Side-chain substitutions in a minibinder against acylphosphatase

The target is a bacterial acylphosphatase: MSRVKLRIRGRVQGVGFRHFARLEAEKYGLVGHTKNRIDGSVEIEVQGDKTSIQSFIGAMHIGPGYAEVGSVEITEIEENPYEKTFRVIF

The starting binder is: MIKTLKEFLRELYEEEMKSRKDGEKVYRELLRFIEENGGNPDFADEFMEKLRKMAKKYPDFTEEFEKLINMTDYLNFLSNQ

Predicted starting complex, target first:
């Protein structure tokens, strides 16, 4: 089990990115959350199996159809053992 | 979308902004933007950009602007599904 934070920059807000991230996280059995940040980026925290996290990261580099992903910054962070779902925060 | 967004903004104002310096000024500026631009096809993008600019002008309200960005993106997503 590991947990990472992604900071995704580009044309990534207003394009359904957070819904896409939730579907991908659920597909790989990952928990965490996603939210839009004031600087125009999308922030994602995901936790689960390391192989599943790598698959999720690959999908985030692609994004949903109208997204234009410029960069994906990845930081390892501490696990949250109480988190049971992946949520879109607003 | 516009009705729901205005209700969310009003609740945010009443709960988080009303008692703070510039809170009413920020609220009225955002409400005016919504009312003047709410019919535009690109309103969601325009409002989120307005909120980013407002955060530079009123940095003390950055958390509130972020909440509005997230709600606007969500409501726009629902409108397009």
């Amino acid at each position: 089990m590991s947990r990472v934070k992604l900071r995704i920059r580009g044309r990534v807000q207003g394009v359904g990115f957070r819904h896409f991230a939730r579907l991908e996280a659920e597909k790989y059995g990952l928990v965490g959350h996603t939210k839009n940040r004031i600087d125009g980026s999308v922030e994602i925290e995901v936790q689960g199996d390391k192989t599943s996290i790598q698959s999720f990261i690959g999908a985030m580099h692609i994004g949903p159809g109208y997204a234009e992903v410029g960069s994906v910054e990845i930081t390892e962070i501490e696990e949250n053992p109480y988190e049971k779902t992946f949520r879109v925060i607003f | 979308m516009i009705k729901t967004l205005k209700e969310f903004l009003r609740e945010l104002y009443e709960e988080e902004m009303k008692s703070r310096k510039d809170g009413e000024k920020v609220y009225r500026e955002l409400l005016r933007f919504i009312e003047e631009n709410g019919g535009n096809p690109d309103f969601a993008d325009e409002f989120m950009e307005k909120l980013r600019k407002m955060a530079k002008k009123y940095p003390d309200f950055t958390e509130e602007f972020e909440k509005l960005i997230n709600m606007t993106d969500y409501l726009n997503f629902l409108s397009n599904q």

Every structure and outcome here comes from prediction rather than measurement, and real binding may differ.

What happens when binder Ala55, in helix 3, is changed to Tyr?

Result: The modelled interface deteriorates. Alanine rests against target Ile38, whereas the tyrosine mutant cannot be placed reliably on the target. A large ring probably does not fit where a methyl group sits. The starting design remains the parent, the best so far, on which the next mutant is built.

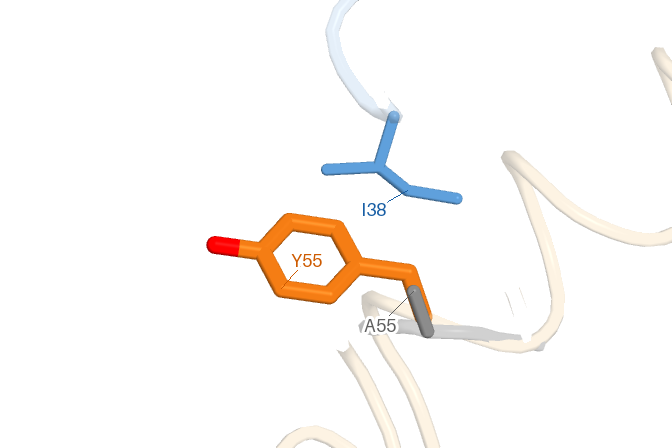
Ala55 to Tyr beside target Ile38, with the old side chain gray, the new one orange and target residues blue. Each close-up shows one of several predicted models, with close polar atoms joined by dashes; the text counts only contacts that most of the models share.

What about two substitutions in helix 4, Met71 to Trp and Asp73 to Val?

Result: The pair makes the modelled interface deteriorate, leaving the binder's position uncertain. Met71 lies against target Phe90. Asp73 forms a salt bridge with target Arg18 and hydrogen bonds to Asn36 and the Gly14 backbone. Valine's side chain can make none of these bonds, but tryptophan's bulk could also be responsible.

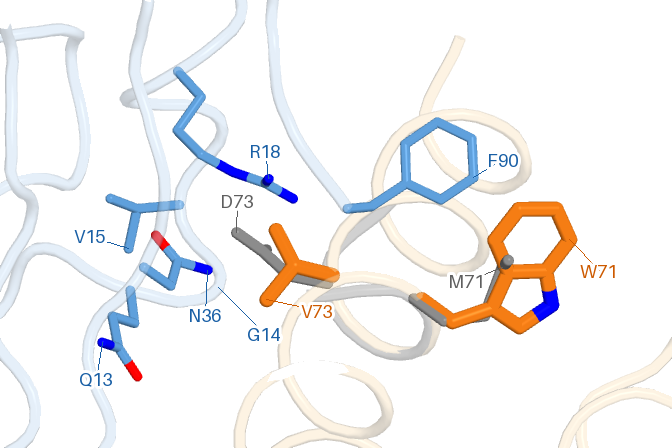
Met71 to Trp and Asp73 to Val, overlaid on the parent's pose, near target Gly14, Arg18, Asn36 and Phe90.

How does Glu66 to Ile, also in helix 4, fare?

Result: The modelled interface deteriorates, with no dependable binding arrangement. Glutamate touches target Arg37 and Ile38, pairing with the charge of the first and hydrogen bonding to the backbone of the second. Isoleucine offers only hydrocarbon, so the loss of those polar links is a likely cause.

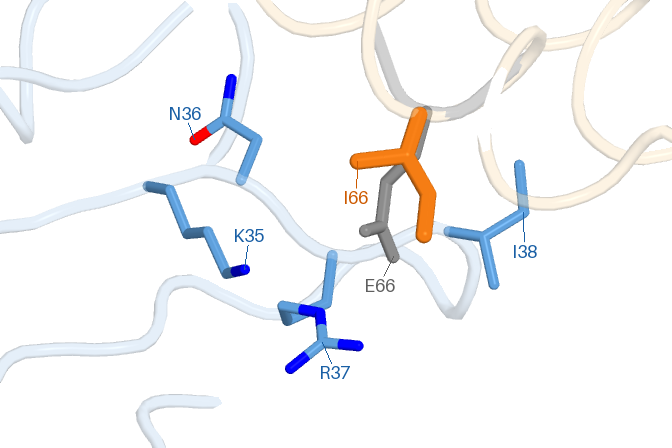
Glu66 to Ile, overlaid on the parent's pose, near target Arg37 and Ile38.

What does Arg52 to Tyr do in helix 3?

Result: With tyrosine, the modelled interface deteriorates. Arginine hydrogen bonds to target Gln13 and lies against Gly40, while the mutant's contacts cannot be assigned. A rigid ring may be unable to follow the path of arginine's long, flexible chain.

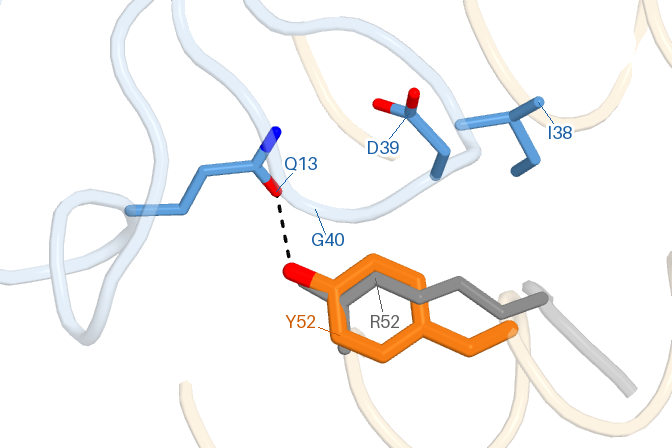
Arg52 to Tyr near target Gln13, Ile38 and Gly40.

And Asp45 to Phe, earlier in the same helix?

Result: The modelled interface improves greatly, and this mutant becomes the parent. Aspartate only grazes target Gly14, and phenylalanine only grazes target Arg11. Elsewhere, binder Arg52 gains contact with target Ile38. These small differences do not explain so large a gain, though the ring may help seat helix 3.

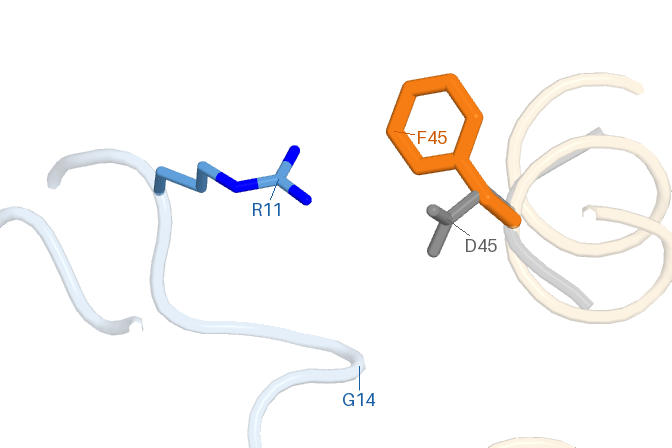
Asp45 to Phe near target Arg11 and Gly14.

With Phe45 in place, what comes of Arg52 to Thr?

Result: The modelled interface deteriorates sharply and the pose becomes unreliable. In the parent, arginine bonds to target Gln13 and touches both Ile38 and Gly40. Threonine is polar too, but probably much too short to span those residues.

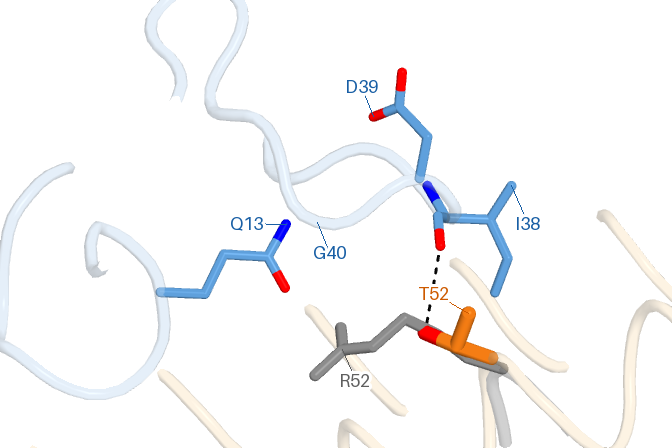
Arg52 to Thr near target Gln13, Ile38 and Gly40.

Suppose Met48 to Trp in helix 3 is combined with Ile69 to Val in helix 4?

Result: Together they make the modelled interface deteriorate badly. Met48 brushes target Gly14 and Ile69 packs against target Ile38, but the mutant has no trustworthy placement. Tryptophan may crowd the Gly14 loop, or valine, one carbon shorter than isoleucine, may leave a gap. The two effects cannot be separated.

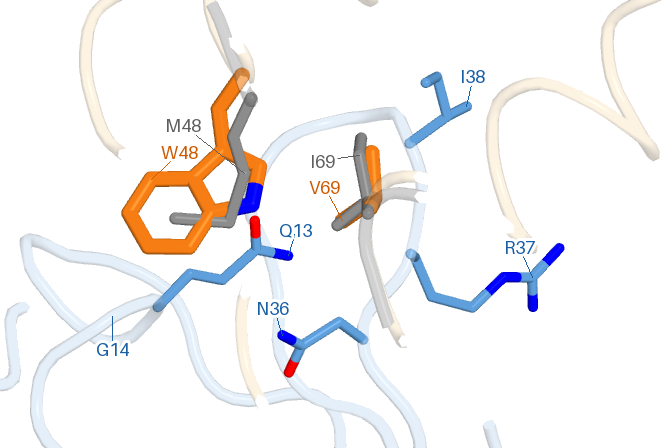
Met48 to Trp and Ile69 to Val near target Gln13, Gly14 and Ile38.

What follows from Tyr74 to Val in helix 4?

Result: The modelled interface deteriorates markedly. Tyrosine leans on target Phe90, and with valine the binder finds no settled position. A short, wholly nonpolar side chain may lack the reach or the chemistry this spot needs.

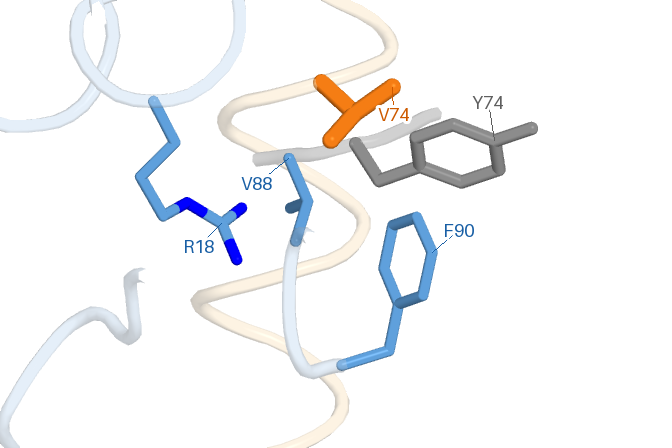
Tyr74 to Val near target Arg18, Val88 and Phe90.

How does the neighbouring position respond to Asp73 to His?

Result: Here the modelled interface deteriorates severely, and no reliable complex emerges. Histidine can hydrogen bond, but it is bulkier than aspartate and lacks its negative charge. It presumably cannot reproduce the salt bridge to target Arg18 while also bonding to Gly14 and Asn36.

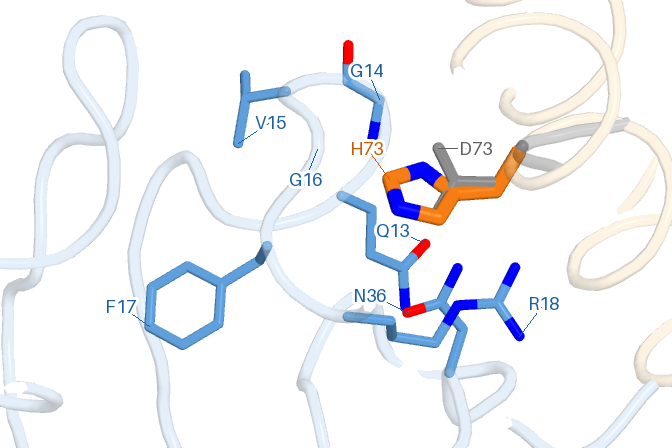
Asp73 to His, overlaid on the parent's pose, near target Gly14, Arg18 and Asn36.

What if Met48 to Phe is paired with Phe77 to Tyr, in helix 4?

Result: The modelled interface improves, and both substitutions join the parent. Where methionine only brushed target Gly14, Phe48 packs against Gln13 and Gly14. Glycine has no side chain, so a flat ring can approach its backbone closely. Tyr77 keeps the contact with target His19 and adds a hydrogen bond to it, while binder Ile69 gains contact with target Asn36. Either substitution, or both, could account for the gain.

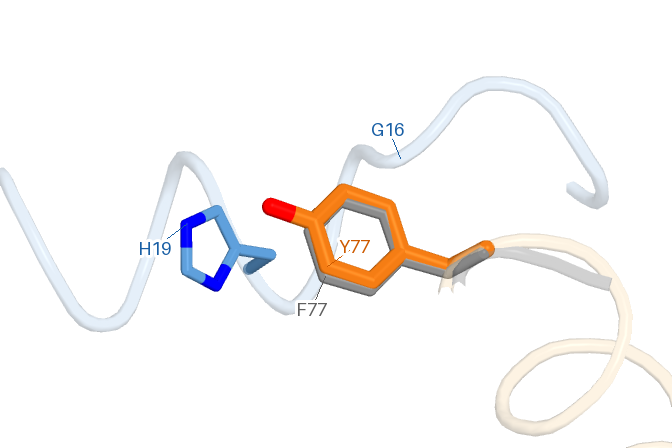
Phe77 to Tyr near target Gly16 and His19.

What do Lys67 to Leu and Tyr74 to Phe do together in helix 4?

Result: The modelled interface deteriorates steeply, with the binder's placement in doubt. In the parent, Lys67 skims target Phe90 and Tyr74 packs against it. Both substitutions remove a polar group, so extra hydrophobicity near Phe90 is evidently not enough. The tyrosine hydroxyl may matter, but so may the lysine.

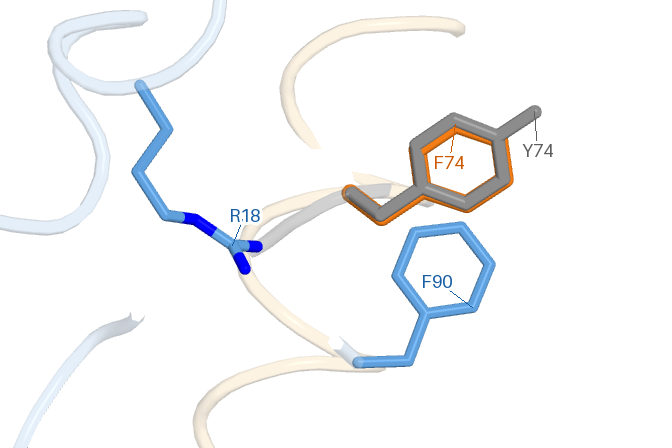
Tyr74 to Phe near target Arg18 and Phe90.

Where does Glu66 to Asp lead?

Result: The modelled interface deteriorates greatly, and the mutant's contacts cannot be read with confidence. Aspartate keeps the charge but is one methylene shorter. Taken with the isoleucine mutant, this suggests that the position needs both a carboxylate and the length to reach target Arg37 and the Ile38 backbone.

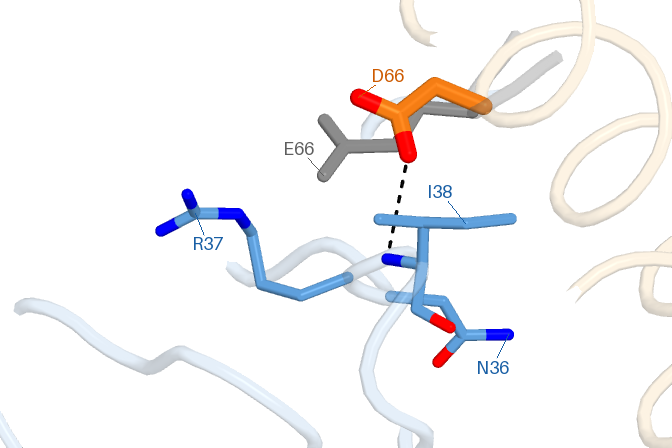
Glu66 to Asp near target Asn36, Arg37 and Ile38.

What is the effect of Ile69 to Thr?

Result: Threonine makes the modelled interface deteriorate sharply, with no firm pose. The parent's isoleucine packs against target Asn36 and Ile38. Threonine is similarly branched but smaller and polar, and probably covers that surface poorly.

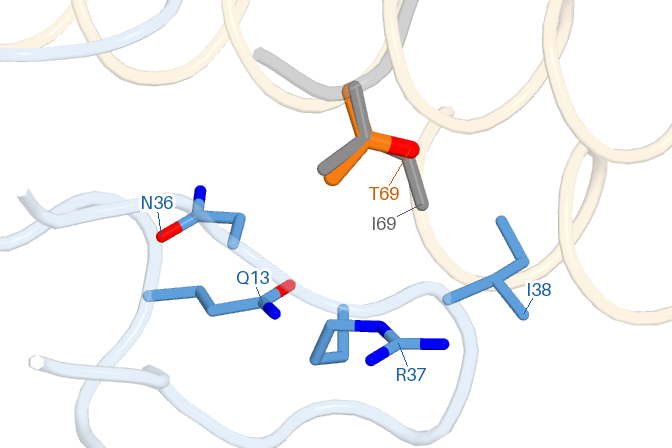
Ile69 to Thr near target Asn36, Arg37 and Ile38.

How do Asn76 to His and Tyr77 to Arg fare, late in helix 4?

Result: The modelled interface deteriorates heavily. Asn76 has only a glancing contact with target Gly14, while Tyr77 touches and hydrogen bonds to target His19. The mutant cannot be positioned reliably. Losing the ring and adding positive charge near target Arg18 might be responsible, although His76 cannot be ruled out.

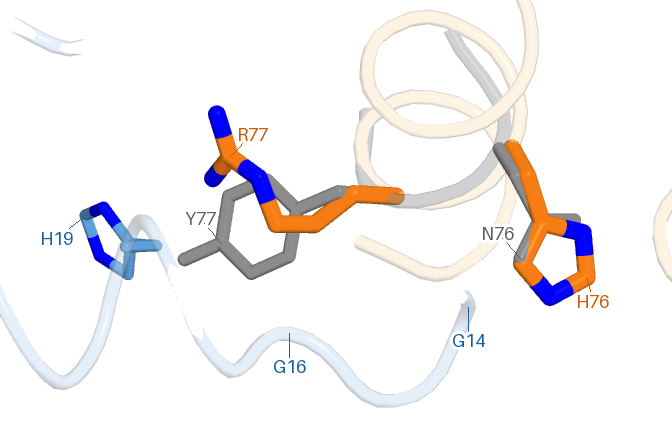
Asn76 to His and Tyr77 to Arg near target Gly14, Gly16 and His19.

What does Tyr74 to Glu bring?

Result: The modelled interface improves greatly, and Glu74 is carried into the parent. Like tyrosine, glutamate packs against target Phe90, but it adds a salt bridge to Arg18 and a hydrogen bond to His19. These appear to outweigh the loss of binder Asn70's packing against target Arg18. A side chain with reach and a polar tip seems to suit this site, which would also fit the valine and phenylalanine mutants.

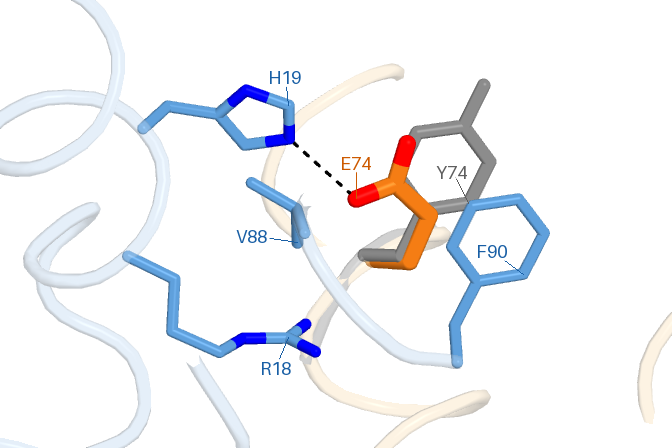
Tyr74 to Glu near target Arg18, His19 and Phe90.

What happens with Arg52 to Trp alongside Asp73 to Tyr?

Result: The modelled interface deteriorates severely, and no convincing arrangement is found. In the parent, Arg52 engages target Gln13 and Ile38, while Asp73 bonds to target Gly14, Arg18 and Asn36. Each gives up a charge for a bulky ring. Earlier single substitutions were unfavorable at both positions, so both may contribute.

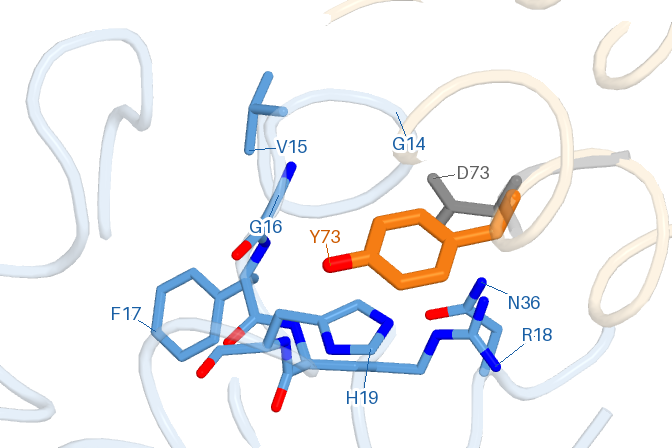
Asp73 to Tyr, overlaid on the parent's pose, near target Gly14, Arg18 and Asn36.

And Met71 to Leu with Glu74 to Ile?

Result: For this pair the modelled interface deteriorates markedly, leaving the pose unresolved. Both parent residues touch target Phe90, and Glu74 also bonds to Arg18 and His19. Isoleucine cannot make those bonds, a plausible cause, though branched leucine may also fit less well than methionine.

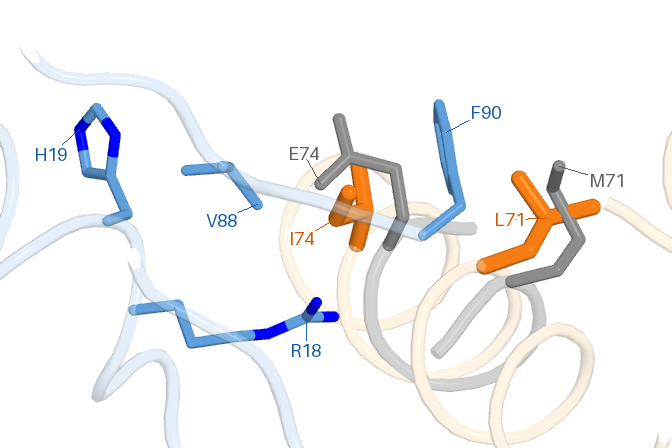
Met71 to Leu and Glu74 to Ile near target Arg18, His19 and Phe90.

What comes of Phe45 to Thr?

Result: The modelled interface deteriorates. In the current parent, Phe45 packs against target Gly14, whereas threonine keeps no consistent contact with the target. As with the original aspartate, a small polar side chain probably covers too little of this loop.

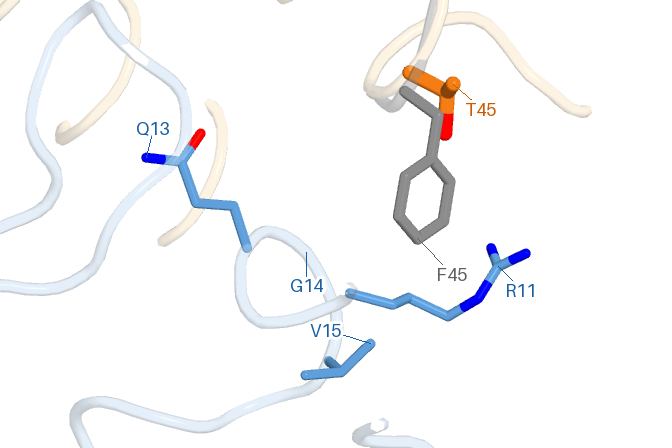
Phe45 to Thr near target Arg11, Gln13 and Gly14.

The best design overall carries Asp45 to Phe, Met48 to Phe, Tyr74 to Glu and Phe77 to Tyr. Its modelled interface is confidently predicted and greatly improved over the start.

Its sequence is: MIKTLKEFLRELYEEEMKSRKDGEKVYRELLRFIEENGGNPDFAFEFFEKLRKMAKKYPDFTEEFEKLINMTDELNYLSNQ

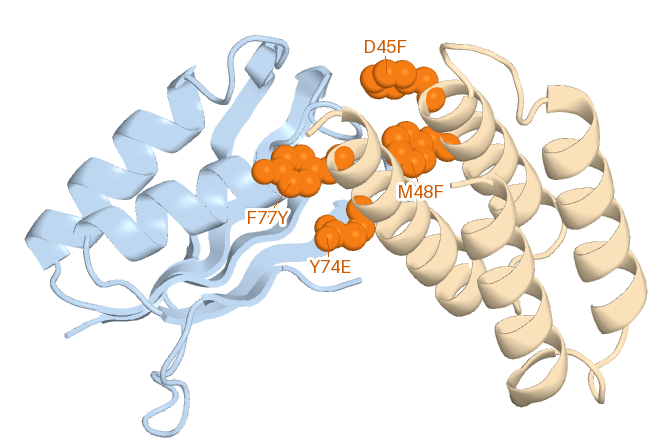
The whole final complex, with the target pale blue, the binder pale orange and the side chains that differ from the start as orange spheres.

What, then, does this target want from a binder? Around target Arg18, the predictions favor acidic side chains. Binder Asp73 pairs with it while bonding to the Gly14 backbone and Asn36, and Glu74 pairs with it while bonding to His19. Binder Asn70, never varied, adds hydrogen bonds to target Arg18 and the Asn36 backbone. At target Arg37 and the Ile38 backbone, the preference is for the full reach of binder Glu66.

Around target Ile38, they favor close packing by binder Ala55, Ile69 and the untested Thr62, with Arg52 reaching on to target Gln13. Binder Phe45 and Phe48 cover the target's Gly14 loop, Met71 meets target Phe90, and Tyr77 rests on target His19, without its earlier hydrogen bond. Phe48 and Tyr77 are supported only as a pair.

The predictions disfavor a bulky ring at binder position 55, replacing Arg52 or Asp73, shortening or neutralizing Glu66, small polar residues at 45 or 69, and purely hydrophobic residues at 74.